# Designing a minibinder for a bacterial pyridoxamine 5'-phosphate oxidase N-terminal domain-containing protein

Target sequence: MHERPDDLAALQQTIDESFRTAGSHLQEIATPDRRPDAAEVAERLTGMRLLVLATSTRDGRPINGPVDGIFYRGRFHFGSSADSLRYRHLTERPAVSATHLPDESFAVTVHGDAEFIDIDADEHAEFRQTLLGIYLPLYGEQWAEMLDTGVWYARINPRKMFTFAMTDLG

Starting binder sequence: NHLEFVKKNIDDRPFLRHYLWMMGGDGNLKKLKEIAELVLEKYPDDEYFKDFLESDYEEFFRRR

Here is the predicted structure of the unmutated complex.
Amino acid sequence: MHERPDDLAALQQTIDESFRTAGSHLQEIATPDRRPDAAEVAERLTGMRLLVLATSTRDGRPINGPVDGIFYRGRFHFGSSADSLRYRHLTERPAVSATHLPDESFAVTVHGDAEFIDIDADEHAEFRQTLLGIYLPLYGEQWAEMLDTGVWYARINPRKMFTFAMTDLG
Amino acid sequence: NHLEFVKKNIDDRPFLRHYLWMMGGDGNLKKLKEIAELVLEKYPDDEYFKDFLESDYEEFFRRR
């Protein structure tokens, strides 16, 4: 994982505040012993993790679909085609929700706002290297060339984050 | 253009499956079909791109 101590502290604060203000039903299902802390979450989210990502139409209808998620410095990042429907939604309405749900025993949900980032800018150079470290071993240099065919990156700035883990669910 | 990029990489089918995935998010369906048809022209037995052309667009990209 790439999180610094300050990233983990901020992430932990977001998780704690989200559960503190949650309704009683959620608090009863995701009891404190089922809430992995920020460090465990960041560790489990290392590498590529599929996200189901929800955006909205102008008239408020939710649309969701899967996308490659990269958890970096306490935030989910994702790449999309510049001409994608999710990209059109997020350009006009940045509100976004995403869930990583690999099975019944682990879930991370984030609600927040998408922020487009320029991965060629110096301030995102370490994130760009993280992407290359994940994808070049799988696909070679043409993966990096693909980025020039109209792939843009965004990250989710979390307003709320909920975590769940259980080792003995069937 | 996207077709020239596909032609450049035509023999790297695992990468082109990933490319279709990356371009897929409710993108230009005509563009996605052109990619798949170009791959199938050279590799008519490729099950991934055949399945894409035979499937409902949204169902196809909901694979895990």
């Amino acid at each position: 994982m790439h999180e610094r101590p300050d990233d983990l502290a901020a992430l932990q604060q977001t998780i704690d505040e989200s559960f503190r203000t949650a309704g009683s039903h959620l608090q009863e299902i995701a009891t404190p012993d089922r809430r992995p802390d920020a460090a465990e979450v960041a560790e489990r989210l290392t590498g590529m993790r599929l996200l189901v990502l929800a955006t909205s139409t102008r008239d408020g209808r939710p649309i969701n679909g899967p996308v490659d998620g990269i958890f970096y410095r306490g935030r989910f990042h994702f790449g999309s085609s510049a001409d994608s429907l999710r990209y059109r939604h997020l350009t006009e309405r940045p509100a976004v929700s995403a869930t990583h749900l690999p099975d019944e025993s682990f879930a991370v949900t984030v609600h927040g706002d998408a922020e487009f980032i320029d991965i060629d800018a110096d301030e995102h150079a370490e994130f760009r290297q993280t992407l290359l470290g994940i994808y070049l071993p799988l696909y070679g240099e043409q993966w990096a060339e693909m980025l020039d065919t109209g792939v843009w990156y965004a990250r989710i700035n979390p307003r709320k984050m909920f975590t769940f883990a259980m080792t003995d669910l069937g | 253009n996207h077709l020239e990029f596909v032609k450049k990489n035509i023999d790297d089918r695992p990468f082109l499956r990933h490319y279709l995935w990356m371009m897929g998010g409710d993108g230009n369906l005509k563009k996605l079909k052109e990619i798949a048809e170009l791959v199938l022209e050279k590799y008519p037995d490729d099950e991934y791109f055949k399945d894409f052309l035979e499937s409902d667009y949204e169902e196809f990209f909901r694979r895990r």

All structures here, and the effect of every substitution, are computed predictions rather than measurements.

## Mutant 1: Phe5Tyr, Phe15Tyr

With tyrosine in place of both Phe5 and Phe15, the binder is predicted to fall far short of the starting design, which remains the current lead. Phe5, in helix 1, normally rests on target Glu145, Met146 and Thr149, and Phe15, in helix 2, on target Tyr139, Gln142, Trp143 and Met146. The mutant cannot be placed reliably, perhaps because an added hydroxyl is crowded or buried without a partner.

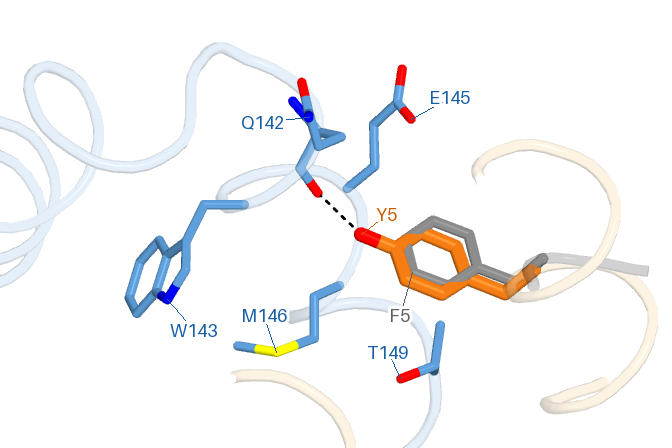
Tyrosine (orange) in place of binder Phe5 (gray), with target residues including Glu145, Met146 and Thr149 in blue. In every panel, a dashed line is a polar contact in that particular model; a bond that most other predictions lack is treated as absent in the text.

## Mutant 2: Asn1Ser, Pro14Arg, Leu38Val, Glu47Pro

In silico, serine in place of Asn1, arginine in place of Pro14, valine in place of Leu38 and proline in place of Glu47 should leave affinity about unchanged. Pro14 only grazes target Tyr139, whereas arginine lies against it and hydrogen-bonds to the backbone of target Leu138. The other positions make no lasting contact. New contacts need not bring a gain, and the current lead stays.

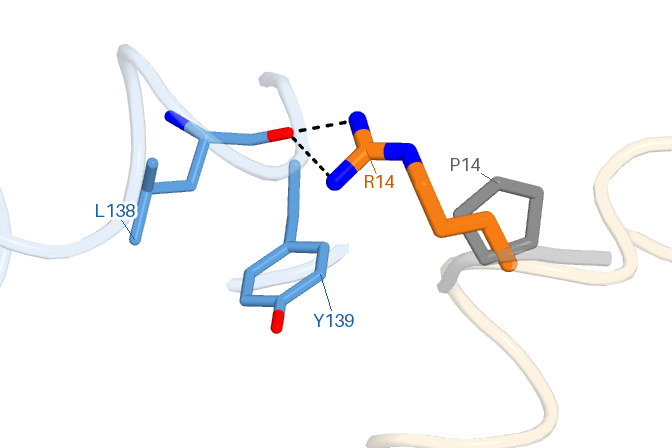
Arginine in place of Pro14, with target Leu138 and Tyr139.

## Mutant 3: Phe15Leu, Asp26Gly

Between the current lead and a mutant with leucine in place of Phe15 and glycine in place of Asp26, the better predicted binder is the mutant. Leucine keeps the contacts with target Tyr139 and Trp143, and may fit these rings more easily. Binder Tyr19 gains packing against target Thr149, although binder Asp12 loses its hydrogen bond to target Gln142.

In the loop, glycine retains the backbone hydrogen bond to target Leu85, which needs no side chain. Either substitution could explain the gain, and both are carried forward.

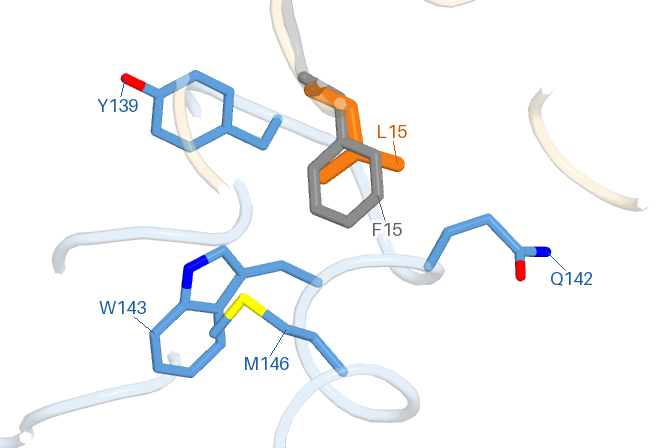
Leucine in place of Phe15, with target Tyr139, Gln142, Trp143 and Met146.

## Mutant 4: Trp21Met, Asn28Asp

With methionine in place of Trp21 and aspartate in place of Asn28, the binder is expected to underperform the current lead. The tryptophan, in helix 2, covers target Leu50, Pro66 and Val67 and hydrogen-bonds to target Asp68. Methionine holds none of these contacts. Binder Asp28 also brings a negative charge near target Asp83, so lost packing and repulsion may both contribute.

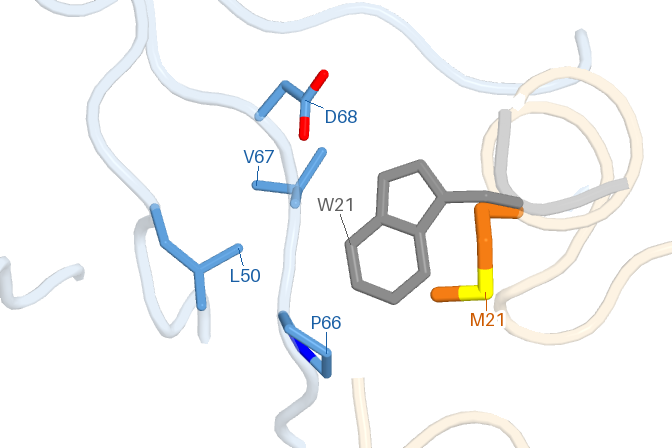
Methionine in place of Trp21, with target Leu50, Pro66, Val67 and Asp68.

## Mutant 5: Phe5Ile, Asn9Ala, Gly25Ala, Lys31Gln

In silico, isoleucine in place of Phe5, alanine in place of Asn9 and Gly25, and glutamine in place of Lys31 should sharply lower affinity. No dependable complex emerges. Plausible costs include losing the Phe5 ring, the Asn9 contact with target Gln142 and the salt bridge from Lys31 to target Asp83.

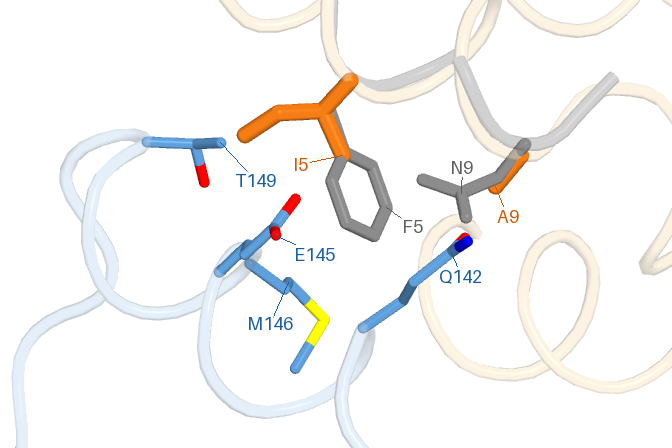
Isoleucine in place of Phe5 and alanine in place of Asn9, with target Gln142, Glu145 and Met146.

## Mutant 6: His2Met, Phe5Leu, Lys8Phe, Arg64Lys

This mutant has methionine in place of His2, leucine in place of Phe5, phenylalanine in place of Lys8 and lysine in place of Arg64. Of the two designs, the current lead is by far the better predicted binder. Leu5 no longer reaches target Met146 or Thr149, and Phe8 trades a salt bridge with target Glu145 for packing against target Gln142. The bridge from Lys31 to target Asp83 also disappears. Met2 settles on target Thr149, apparently without compensating.

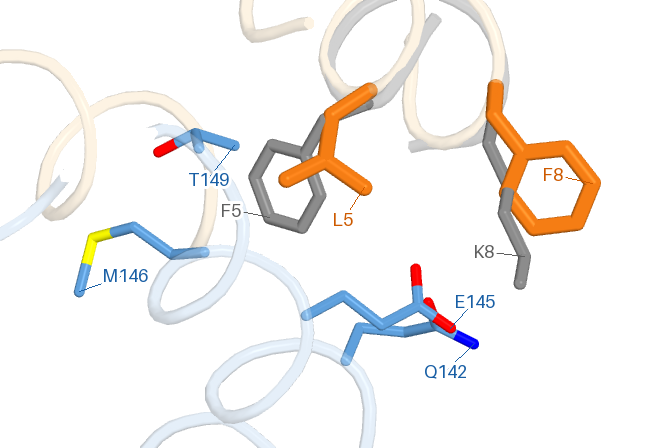
Leucine in place of Phe5 and phenylalanine in place of Lys8, with target Gln142, Glu145 and Met146.

## Mutant 7: Asn9Gly, Leu15Arg, Tyr19Leu, Met22His

With glycine in place of Asn9, arginine in place of Leu15, leucine in place of Tyr19 and histidine in place of Met22, the binder is predicted to trail the current lead badly. Its position on the target is uncertain. Arginine and histidine add polarity to the hydrophobic face of helix 2, and leucine cannot reproduce the Tyr19 hydrogen bond to target Thr149. Any of these might hurt.

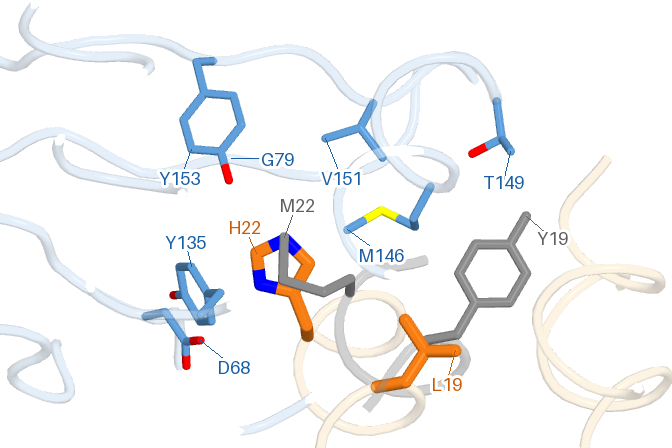
Histidine in place of Met22 and leucine in place of Tyr19, with target Gly79, Met146 and Thr149.

## Mutant 8: His18Tyr, Leu20Phe, Trp21Phe, Met23His

In silico, tyrosine in place of His18, phenylalanine in place of Leu20 and Trp21, and histidine in place of Met23 should lower affinity. Tyr18 packs more widely and hydrogen-bonds to target Asp68 and Tyr135, while His23 bonds to target Thr149. Position 20 stays off the interface.

However, the His18 bond to target Trp143 and the Tyr19 bond to target Thr149 are gone, and Phe21 misses target Leu50 and Asp68. These losses may outweigh the gains.

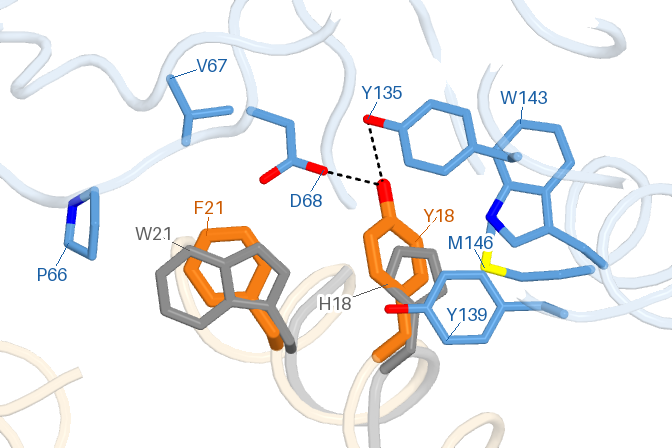
Tyrosine in place of His18 and phenylalanine in place of Trp21, with target Pro66, Asp68, Tyr135 and Trp143.

## Mutant 9: Phe5Glu, Leu15Lys, Trp21Phe, Met22Ile

Now take glutamate in place of Phe5, lysine in place of Leu15, phenylalanine in place of Trp21 and isoleucine in place of Met22. The better predicted binder, by a wide margin, is the current lead. The mutant finds no convincing orientation. Charges now occupy hydrophobic packing positions 5 and 15, where shedding their water would probably be costly.

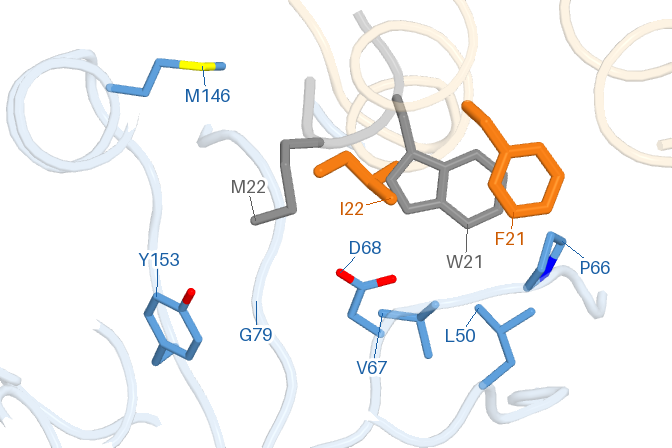
Phenylalanine in place of Trp21 and isoleucine in place of Met22, with target Leu50, Pro66, Gly79 and Met146.

## Mutant 10: Phe5Glu, Leu15Tyr

With glutamate in place of Phe5 and tyrosine in place of Leu15, the binder is expected to perform far below the current lead. The modelled complex is too uncertain to read. Glutamate is probably a poor partner for target Met146, and tyrosine may be too bulky or polar beside target Trp143.

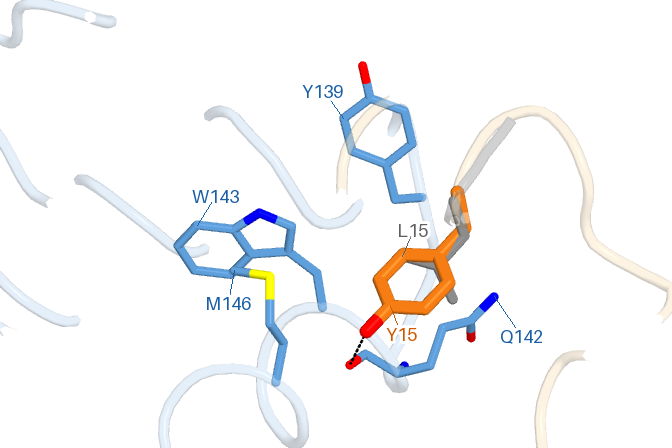
Tyrosine in place of Leu15, with target Tyr139, Gln142, Trp143 and Met146.

## Mutant 11: Lys8Tyr, Leu15Ala

In silico, tyrosine in place of Lys8 and alanine in place of Leu15 should greatly reduce affinity. With no trustworthy placement, only the old contacts offer clues. Tyrosine cannot form the salt bridge to target Glu145, and alanine is probably too short to cover target Tyr139 and Trp143.

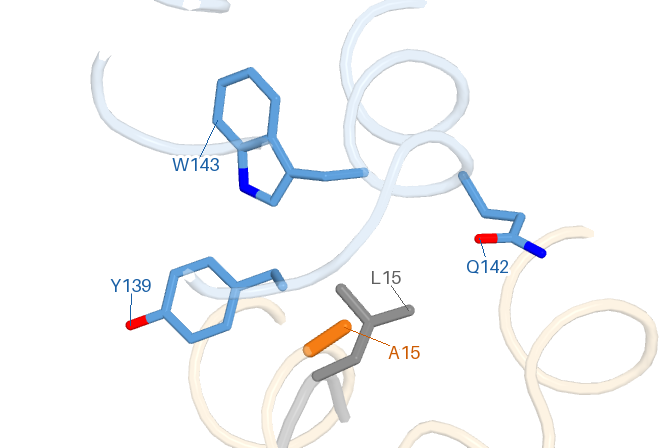
Alanine in place of Leu15, with target Tyr139, Gln142 and Trp143.

## Mutant 12: Phe5Pro, Pro14Leu, Met23Gln, Arg64Gln

Against a mutant with proline in place of Phe5, leucine in place of Pro14, and glutamine in place of Met23 and Arg64, the current lead is much the better predicted binder. No clear binding mode appears. Proline removes the aromatic contact and, lacking a backbone NH, may disturb helix 1, though the other substitutions could share the blame.

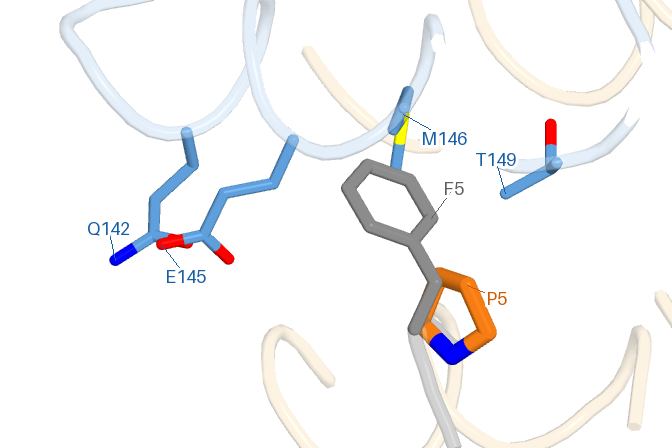
Proline in place of Phe5, with target Glu145, Met146 and Thr149.

## Mutant 13: Pro14Lys, Met22Phe, Lys50Arg, Tyr57Pro

With lysine in place of Pro14, phenylalanine in place of Met22, arginine in place of Lys50 and proline in place of Tyr57, the binder is predicted to outperform the current lead. All four are carried forward.

Phe22 keeps methionine's contacts with target Gly79 and Met146 and extends to target Val151 and Tyr153, suggesting that the ring fills a hydrophobic space more completely. Nearby, binder Met23 reaches target Val151, and binder Gly25 and Asn28 hydrogen-bond to target Arg86 and Asp83, respectively. Lys14 makes the same contacts as arginine in mutant 2, which brought no gain, and positions 50 and 57 lie off the interface. Phe22 is thus a plausible contributor, but its effect is not isolated.

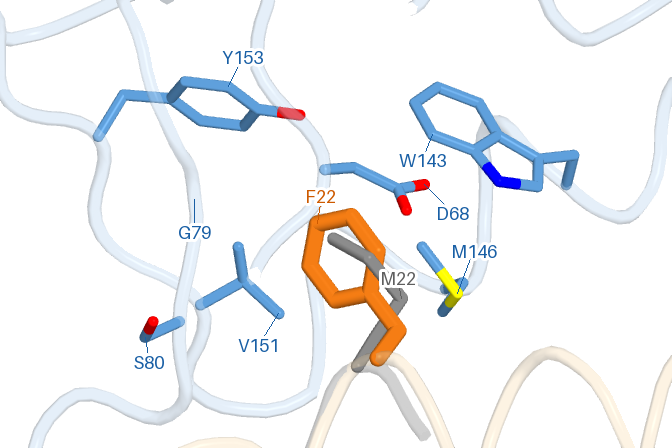
Phenylalanine in place of Met22, with target Gly79, Met146, Val151 and Tyr153.

## Mutant 14: Tyr19Asp, Phe22Gly

In silico, aspartate in place of Tyr19 and glycine in place of Phe22 should lower affinity steeply. Asp19 loses the hydrogen bond to target Thr149 and sets a charge against target Met146. Gly22 makes a backbone hydrogen bond to target Ser80, but gives up all the ring's packing, probably leaving a cavity.

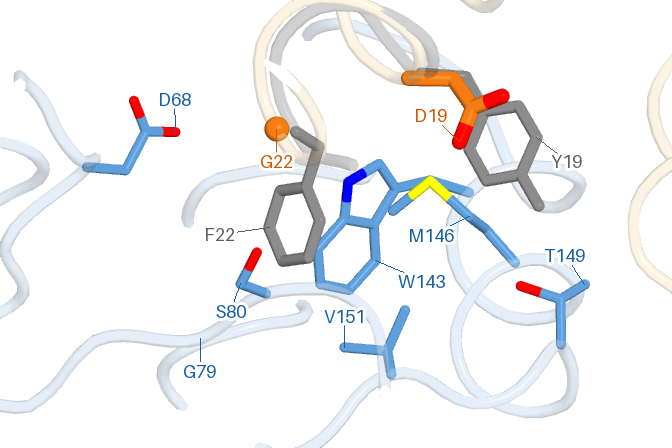
Glycine in place of Phe22 and aspartate in place of Tyr19, with target Ser80, Met146, Thr149 and Val151.

## Mutant 15: Leu15Val, His18Met, Trp21Thr, Asn28Arg

Consider valine in place of Leu15, methionine in place of His18, threonine in place of Trp21 and arginine in place of Asn28. Of the two designs, the prediction strongly prefers the current lead. Val15 touches target Gln142 instead of the aromatic rings, Met18 packs but loses histidine's hydrogen bonds, Thr21 has no stable contact, and Arg28 merely brushes target Asp83. The damage seems spread along helix 2 and the following loop.

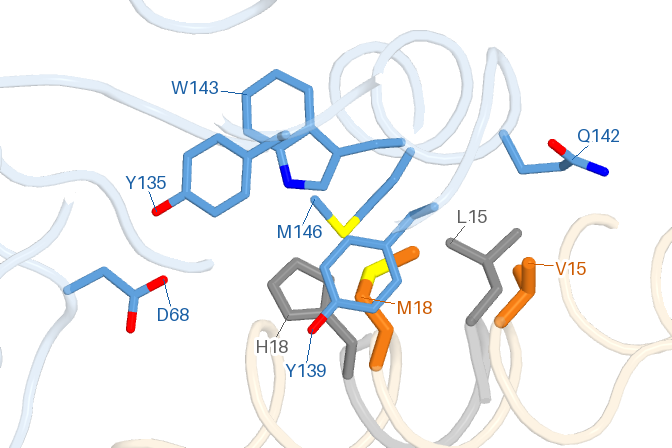
Methionine in place of His18 and valine in place of Leu15, with target Tyr135, Tyr139, Gln142 and Trp143.

## Mutant 16: Phe5Met, Asn9Ala, Leu15His, Phe22Met

With methionine in place of Phe5 and Phe22, alanine in place of Asn9 and histidine in place of Leu15, the binder is predicted to lag far behind the current lead. It cannot be positioned with confidence. Earlier leads tolerate Met22, so suspicion falls more on positions 5, 9 and 15, which all face the target helix around Gln142 and Met146.

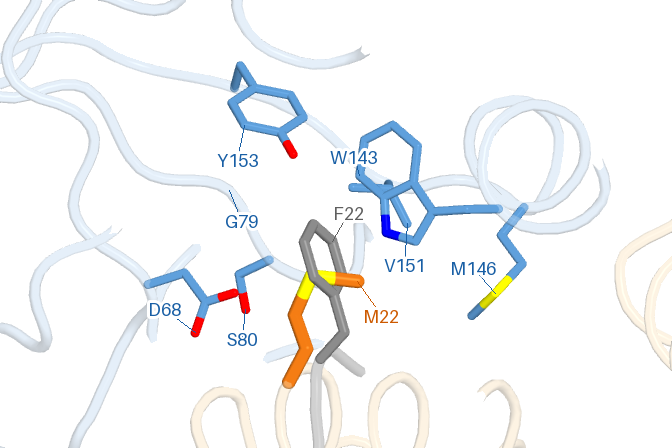
Methionine in place of Phe22, with target Gly79, Met146, Val151 and Tyr153.

## Mutant 17: Phe5Met, Lys8Tyr, Asn28Arg, Lys31Arg

In silico, methionine in place of Phe5, tyrosine in place of Lys8, and arginine in place of Asn28 and Lys31 should weaken binding greatly. Both arginines form salt bridges with target Asp83, but Met5 and Tyr8 lose contact with target Glu145. Extra charge pairing at one site apparently cannot make up for a looser helix 1.

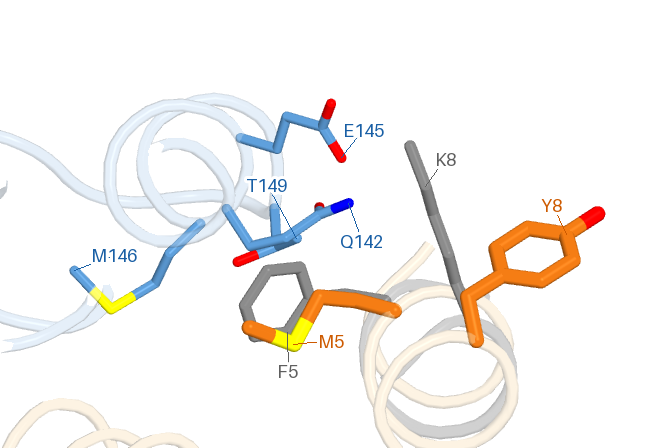
Methionine in place of Phe5 and tyrosine in place of Lys8, with target Glu145, Met146 and Thr149.

## Mutant 18: His2Pro, Asp12Asn, Leu29Glu, Phe61Leu

This mutant has proline in place of His2, asparagine in place of Asp12, glutamate in place of Leu29 and leucine in place of Phe61. Between it and the current lead, the better predicted binder is the mutant, and all four substitutions are kept.

Loop residue Asp12 only skims target Tyr139, whereas asparagine, whose amide can donate a hydrogen bond, engages that residue's backbone. The other three positions still make little or no contact. Binder Phe22 adds packing and a backbone hydrogen bond with target Ser80, Trp21 exchanges its bond to target Asp68 for packing, and Gly25 loses a bond to target Arg86. The credit cannot be assigned to one substitution.

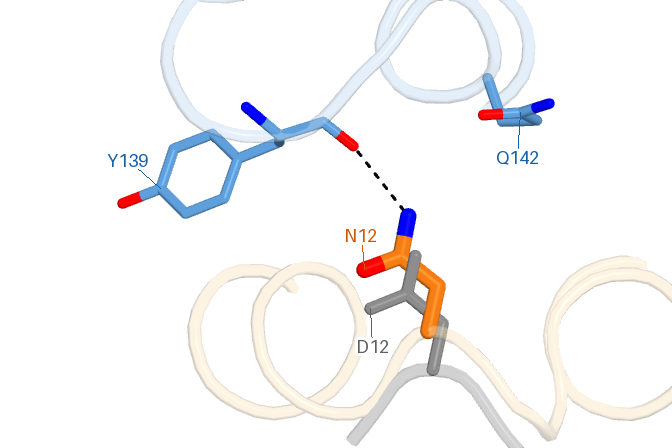
Asparagine in place of Asp12, with target Tyr139 and Gln142.

## Mutant 19: Lys8Met, Phe22Tyr, Gly24Glu, Arg64Tyr

With methionine in place of Lys8, tyrosine in place of Phe22 and Arg64, and glutamate in place of Gly24, the binder is expected to do far worse than the current lead. Tyr22 keeps most of the ring's packing and hydrogen-bonds to target Tyr153, while Glu24 hardly meets the target. The likelier costs are the lost salt bridges from Lys8 to target Glu145 and from Arg64 to target Asp68.

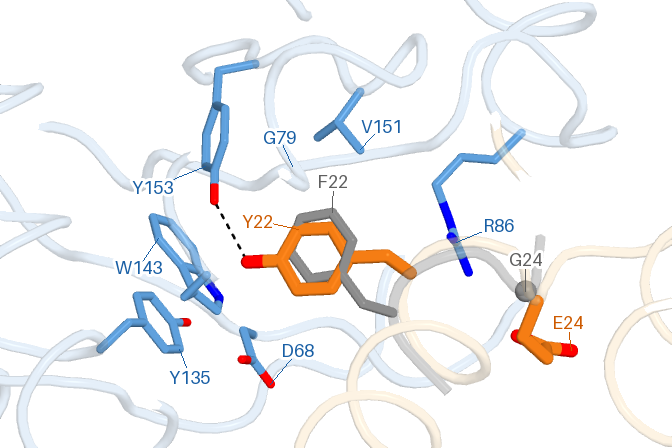
Tyrosine in place of Phe22 and glutamate in place of Gly24, with target Gly79, Arg86, Val151 and Tyr153.

## The final design and what the target wants

The best design is mutant 18, which also carries the substitutions of mutants 3 and 13. It has a confidently modelled interface and is predicted to bind far better than the starting design.

Final sequence: NPLEFVKKNIDNRKLLRHYLWFMGGGGNEKKLKEIAELVLEKYPDDEYFRDFLESDPEEFLRRR

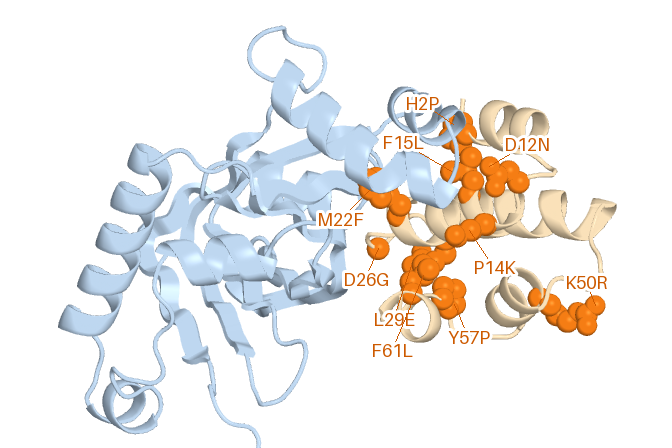
The final complex, with the target pale blue, the binder pale orange and side chains that differ from the start as orange spheres.

The predictions favor a largely hydrophobic face on binder helix 2. It offers a medium-sized aliphatic Leu15 to target Tyr139 and Trp143, a broad Trp21 ring to target Leu50, Pro66 and Val67, and an aromatic Phe22 to target Met146, Val151 and Tyr153. Binder His18 and Tyr19 combine packing with hydrogen bonds to target Trp143 and Thr149, respectively. On helix 1, the predictions favor Phe5 against target Met146 and a positive Lys8 beside target Glu145.

Around this core, the favored contacts are mostly polar. Binder Asn12, Lys14, Gly25 and Gly26 hydrogen-bond to the target backbone, Asn28 and Lys31 engage target Asp83, and Arg64 pairs with target Asp68.

The predictions argue against replacing Phe5 or Trp21, removing the charge of Lys8, putting small, polar or charged residues at positions 15 and 22, or placing an acid near target Asp83. Because every mutant combines substitutions, each of these single-position preferences remains an inference.